Side-chain replacements in a minibinder against Cellvibrio PasA

The target is PasA from Cellvibrio, possibly a single domain of the protein: MRSHLSLVNQKVSFASATLSLLENATEIGGGNSSLVQKALCESVLLHLYTAFHFYLRELADNNGIKNPAAIDSLPALVAGLNQLGKSPSEVVELQDLVAYQRGWLNSFLMQYERIFKSPAKKVEKKSFGTENFIELIDLTEQQEELLDMALNISSLQHWLNEFKSLVLRQRETGAEY

The starting binder is a 63-residue helical miniprotein: QKLIFTEAEVDRMTYPEALAALHAVEAAPPGALTPRQRRHQLRLLKRQLRRETRKQNEELENA

Here is the predicted structure of the unmutated complex.
């Protein structure tokens, strides 16, 4: 049976392999469609999130949570650990990384969440106050455009490297029981 | 509920097996193990966990 630790490694490998495909497609030239490049970006993001997801379960395993397979989020992990009276430094660090809005983990998780966002329903523009609606819609579109630009090969490579470093460092600290 | 393992048994454990054994020793009620037995079992299991973790980390670093 594969451990959660082994699944983390597998999903990092999937993310790395997919990122290599994306890098090769971009370097060979503009022959690849924008659709293919976006699909590969999203695929890397999904694999890396899956690695993070199993890492939460690895931490649950290490700290004696009875049903690690039920851990689907950092808050769920924290809640489970609180029931055991535990506050491991590894999990506190994850909470701090997520809370830092300019940090890599916050940015990575935010981009993952954007995959599942429903499109905003637009309000019809023909009524009184249309100028205000246009300005509000413009700001929202500017924000979405900036977020789209932030999901790129450079960011994905950075998040992959940071995640690998985090896991390697935290696993070494945990092994010192 | 097995709490006492030989060194050879521990050396053959996978990471999940060693972790489950470690938690079982840590949770053992008073009298289930002498203090000497407990220290020895914890030492063996922690050593095995470090060994298995390092093997997996070599894989991760190369991913």

The site is largely helical. The binder's third helix lies along a surface that includes target Leu5, Asn9, Val12, Leu168 and Arg171, while its second helix reaches target Ser3, Asp61 and Asn62. Nothing here is measured in the lab: the structures are computed, and every effect is called from a prediction of the interface. Each design is made from, and compared with, the best one so far, which I call the template.

We begin with P16G. As long as it is included, the binder is predicted to track the template closely. Pro16, in the binder's second helix, rests against target Ser3, and glycine hardly reaches that residue. The contact seems to be worth little, and the template stays as it is.

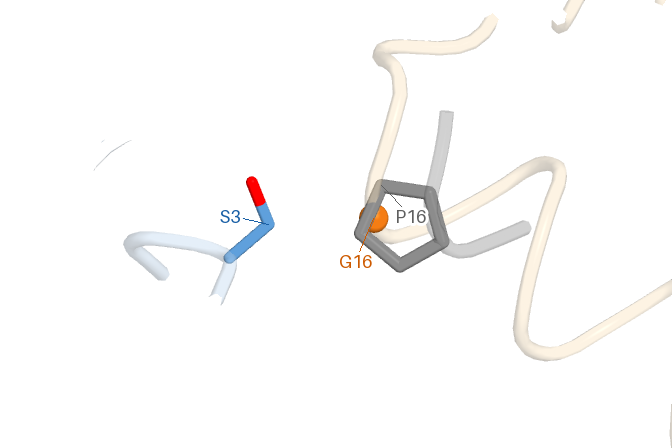
P16G beside target Ser3, with the old side chain in gray, the new one in orange and target residues in blue. Throughout, dashed lines are the polar contacts of just the one model drawn; the text follows the consensus of the predictions, so the two can differ.

Upon T53I, the complex is predicted to form more readily. Binder Thr53, in the third helix, lies against target Arg171, and isoleucine keeps that partner. Arginine has a long aliphatic stem beneath its charged tip, and a larger, wholly nonpolar side chain probably covers it better than threonine can. This design becomes the template.

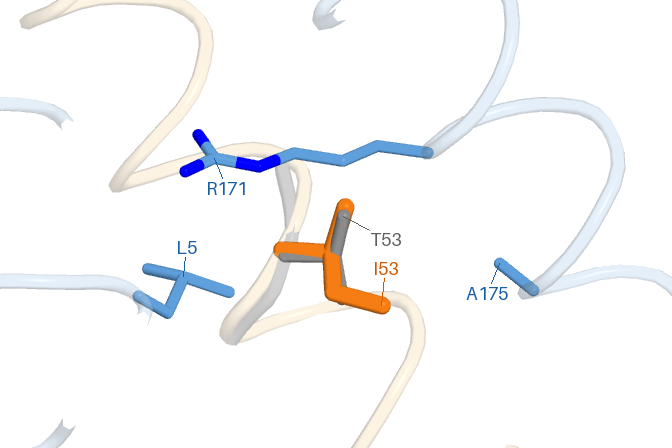
T53I with target Leu5, Arg171 and Ala175.

With E58K in place, the binder appears to match the template in the model. Neither glutamate nor lysine at this third-helix position makes a lasting contact with PasA, which is presumably why a charge reversal passes unnoticed. Glu58 stays.

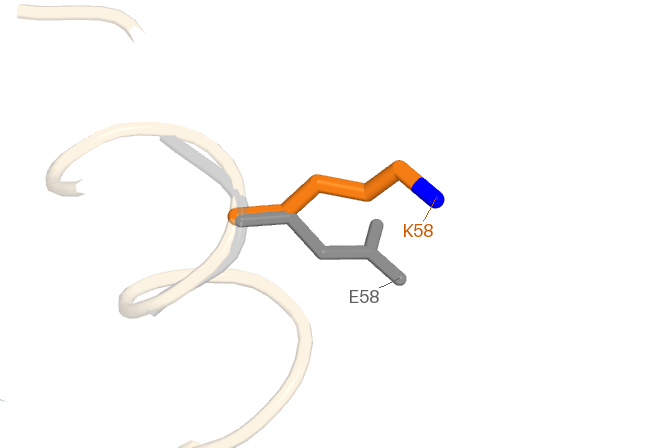
E58K, with no target residue near enough to draw.

With E61A, the predicted association seems to hold. Binder Glu61, near the end of the third helix, leans on target Leu168. Alanine gives that up but shows a backbone hydrogen bond to target Lys164, which needs no particular side chain. The glutamate looks dispensable, but with no gain the template is unchanged.

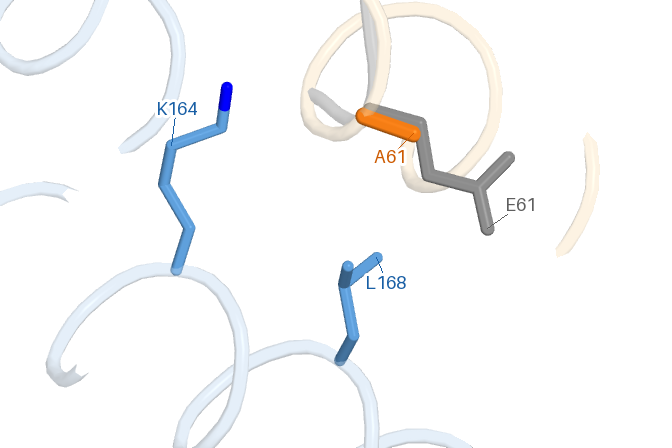
E61A with target Lys164 and Leu168.

The next design combines L19V, Q56L and E61L, and is expected to underperform the template. In the second helix, binder Leu19 meets target Asp61 and Asn62, whereas the shorter valine only grazes Asp61. Binder Leu56 keeps the glutamine's contact with target Leu5 and its backbone hydrogen bond to Asn9, but cannot make the side-chain one. Binder Leu61 only brushes target Lys164 and Leu168. A new hydrogen bond from binder His23 to the backbone of target Asn62 evidently does not compensate. The loss cannot be assigned to any one replacement, and none is kept.

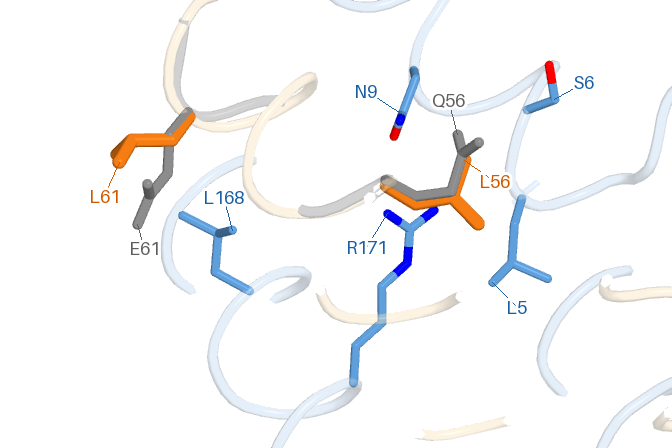
Q56L and E61L with target Leu5, Ser6, Asn9, Leu168 and Arg171.

Upon R50V, E59T and L60Y together, the complex is predicted to form far less readily. In the template, binder Arg50 lies against target Ala175, binder Glu59 hydrogen-bonds to target Asn9, and binder Leu60 nestles among target Asn9, Val12, Val167 and Leu168. The variant has no reliable placement on PasA, so its new contacts cannot be read. A tyrosine ring might crowd the leucine's niche, but three changes at once leave the cause open. We keep the template.

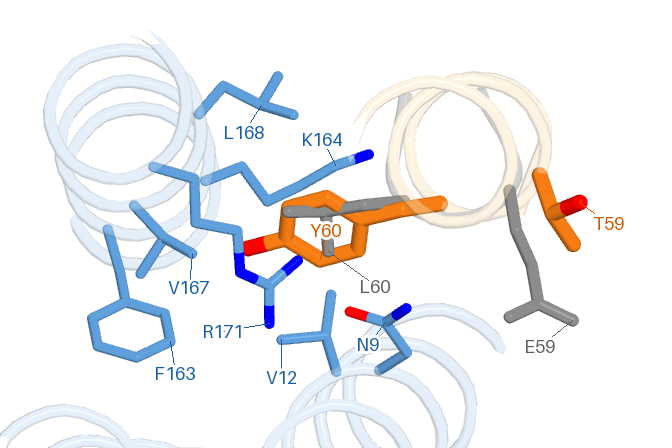
L60Y and E59T with target Asn9, Val12, Phe163, Lys164, Val167, Leu168 and Arg171.

With R50P, N57Q and L60D in place, the binder appears to fall far short of the template, and the model cannot settle on a binding mode. Each replacement is a plausible culprit. Proline can disrupt the third helix, glutamine lengthens an asparagine that touches target Leu168 and hydrogen-bonds to target Arg171, and aspartate brings a charge to a mostly nonpolar niche. All three are dropped.

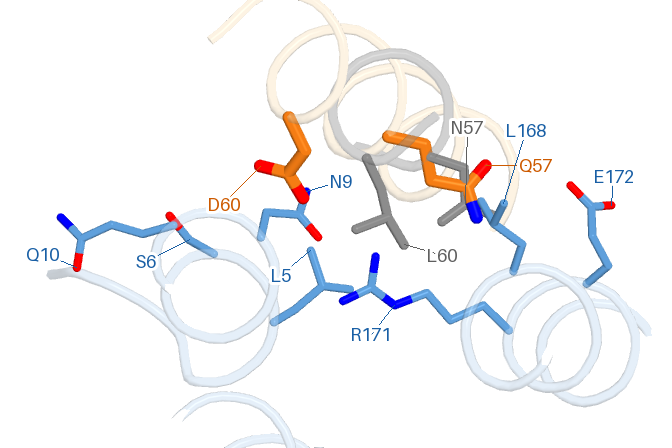
L60D and N57Q laid onto the earlier design's pose, with target Leu5, Ser6, Asn9, Gln10, Leu168, Arg171 and Glu172.

With L60Q alone, the predicted association deteriorates sharply, again without a trustworthy pose. Here one position accounts for the loss. Glutamine is roughly the size of leucine, but its amide needs hydrogen-bond partners that the side chains of target Val12, Val167 and Leu168 cannot offer. I infer that binder Leu60 is a hydrophobic anchor, and it stays.

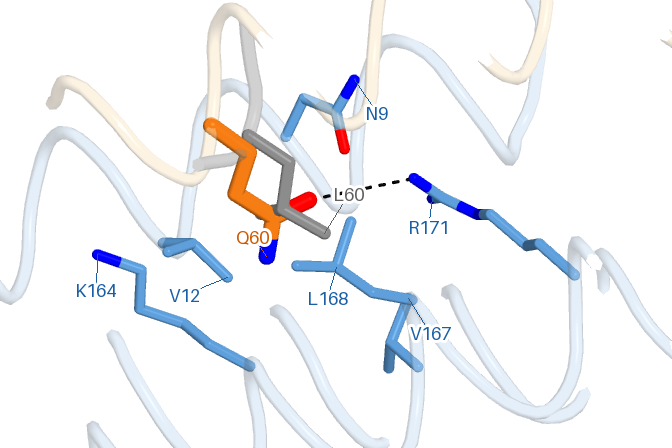
L60Q with target Asn9, Val12, Lys164, Val167, Leu168 and Arg171.

As long as P16G, R50Y and L60M are included, the binder is expected to underperform the template by a wide margin. No dependable pose emerges. P16G was harmless alone, so suspicion falls on the tyrosine replacing binder Arg50 beside target Ala175, and on the methionine. Methionine is nonpolar but lacks leucine's branch, so shape may matter at the anchor, although this design cannot establish that. The template stands.

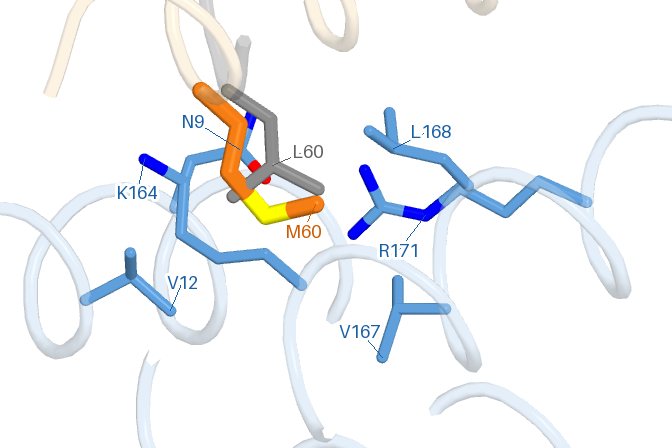
L60M with target Asn9, Val12, Lys164, Val167, Leu168 and Arg171.

Upon K2R, the modelled complex forms about as readily as before. This swaps one positive side chain for another in the binder's N-terminal loop, and neither engages the target steadily. Lys2 is retained.

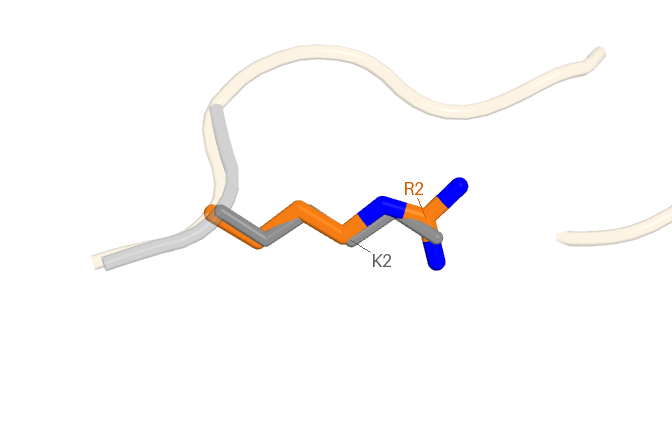
K2R, with no target residue close enough to show.

With E59Q in place, the binder is predicted to match the template. Binder Glu59 hydrogen-bonds to target Asn9, while the neutral glutamine makes only glancing contact. That bond apparently adds little, perhaps because water can substitute for it. The replacement is not carried forward.

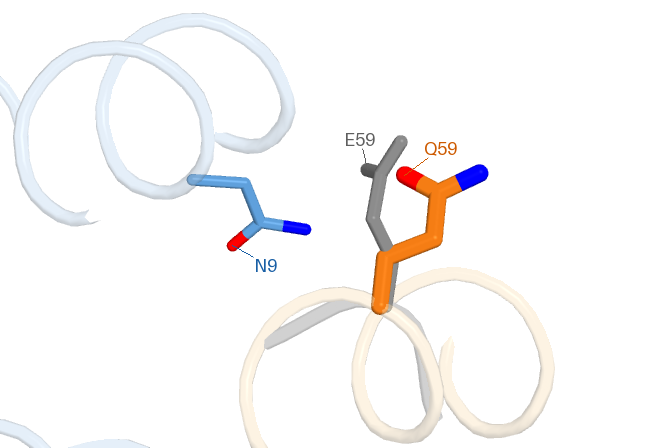
E59Q with target Asn9.

With Y15H, the computed association seems to hold. Binder Tyr15, in the second helix, sits against target Leu5 and hydrogen-bonds to target Asn62. The smaller histidine ring keeps the Leu5 contact and loses the bond, so this polar link also looks expendable. The template keeps its tyrosine.

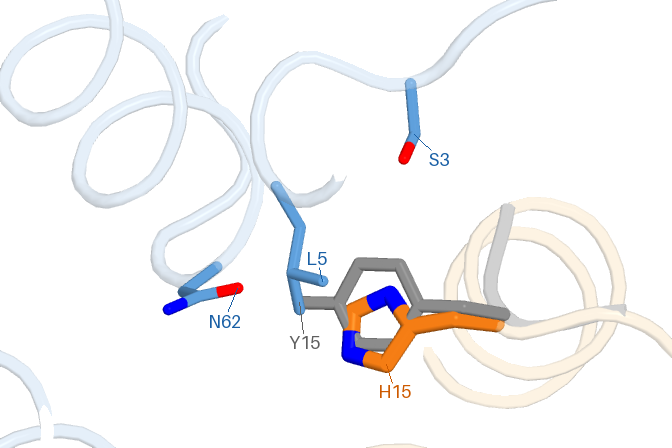
Y15H with target Ser3, Leu5 and Asn62.

As long as L60Y is included, now on its own, the binder is predicted to do far worse than the template, with no credible pose. Tyrosine is thus sufficient for a loss like the one seen alongside R50V and E59T. Its rigid ring and hydroxyl probably fit poorly where leucine meets target Val12, Val167 and Leu168. Together with L60Q, this suggests that the niche selects for both shape and nonpolar character. Leu60 remains.

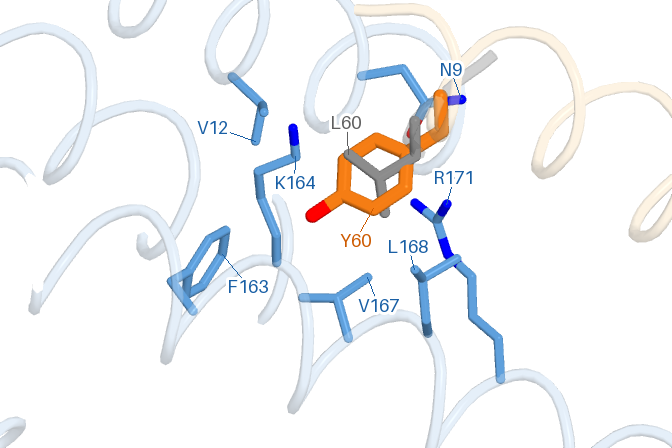
L60Y with target Asn9, Val12, Phe163, Lys164, Val167, Leu168 and Arg171.

Upon Y15R, N57S and E61Q, the complex is predicted to form much less readily. Binder Arg15 preserves the tyrosine's contacts with target Leu5 and Asn62 and adds Ser3, which binder Pro16 no longer touches. Binder Gln61 still meets target Leu168 and shows a backbone hydrogen bond to Lys164. The conspicuous loss is at binder position 57, where serine hardly reaches target Leu168 or Arg171 and the hydrogen bond to Arg171 disappears. That makes N57S my leading suspect, though it is not tested alone. None of the three is kept.

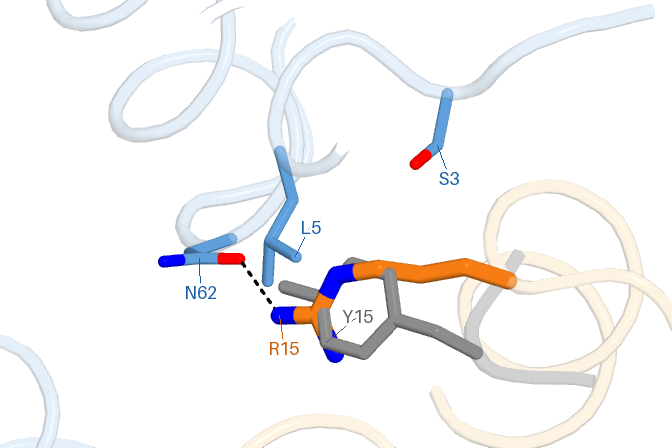
Y15R with target Ser3, Leu5 and Asn62.

With E7P, Q56A and E61A in place, the binder is predicted to outbind the template by a large margin. Position 7, in the binder's first helix, has no steady target contact before or after. Binder Ala56 keeps the contact with target Leu5 and the backbone hydrogen bond to Asn9, losing the side-chain bond, and binder Ala61 only skims target Lys164 and Leu168. Meanwhile, binder Asn57 gains a hydrogen bond to the backbone of target Leu168, and binder Glu59 settles against target Asn9. Smaller side chains may let the third helix seat better, and alanine favors helices. E61A was neutral alone, however, and the other two are not isolated, so the credit belongs to the set. This design becomes the template.

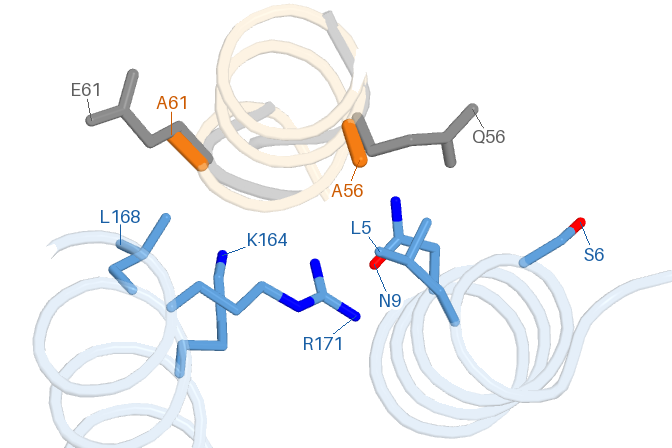
Q56A and E61A with target Leu5, Ser6, Asn9, Lys164, Leu168 and Arg171.

With A56G, the predicted association deteriorates. The backbone hydrogen bond from binder position 56 to target Asn9 survives, but the contact with target Leu5 goes with the methyl group. Glycine also tends to loosen a helix, and either effect could explain the loss. Ala56 stays.

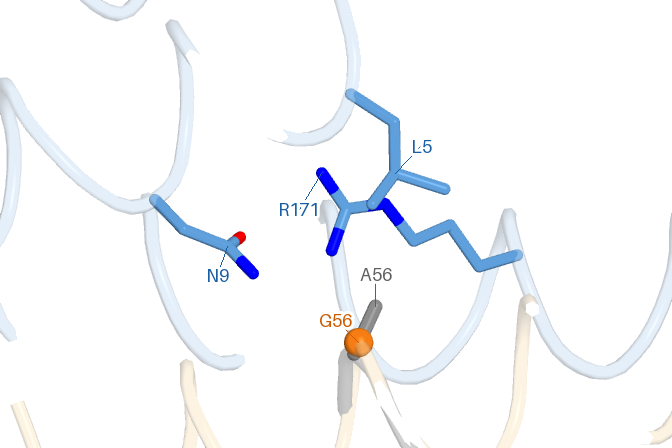
A56G with target Leu5, Asn9 and Arg171.

The best design overall carries E7P, T53I, Q56A and E61A, and is predicted to bind far better than the starting binder, with a confidently modelled interface: QKLIFTPAEVDRMTYPEALAALHAVEAAPPGALTPRQRRHQLRLLKRQLRREIRKANEELANA

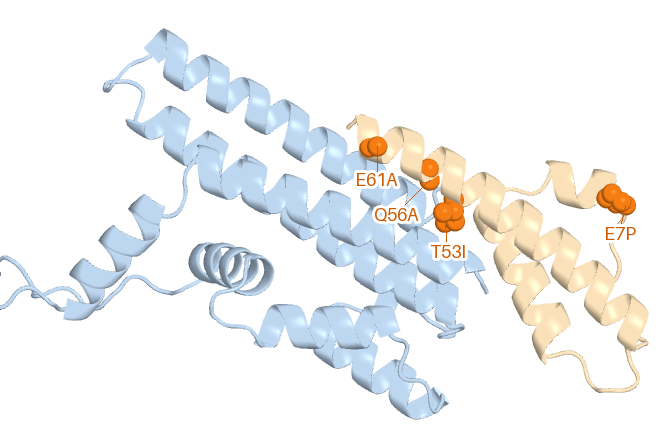
The final complex, with the target in pale blue, the binder in pale orange and side chains that differ from the start as orange spheres.

What the predictions favor against PasA is a closely seated third helix, anchored by binder Leu60 among target Asn9, Val12, Val167 and Leu168. Glutamine and tyrosine each fare far worse there, as do the combinations containing aspartate or methionine. Binder position 53 prefers nonpolar isoleucine to threonine, and in the final model it covers target Arg171 and Ala175. Alanine serves at binder position 56, where it still reaches target Leu5, while glycine is best avoided. Binder Asn57 is worth preserving for its hydrogen bonds to target Arg171 and the Leu168 backbone, although that evidence comes from combined replacements.

Around this core, binder Leu19 and His23 meet the target near Asp61, and binder Lys46 and Arg50 reach target Tyr177 and Ala175. None is tested alone, so keeping them is the cautious choice. Binder positions 2, 15, 16, 58, 59 and 61 each tolerate the single replacement tried. The predictions thus favor well-fitted nonpolar contacts along the third helix, and depend little on the side-chain hydrogen bonds from binder Tyr15 and Glu59.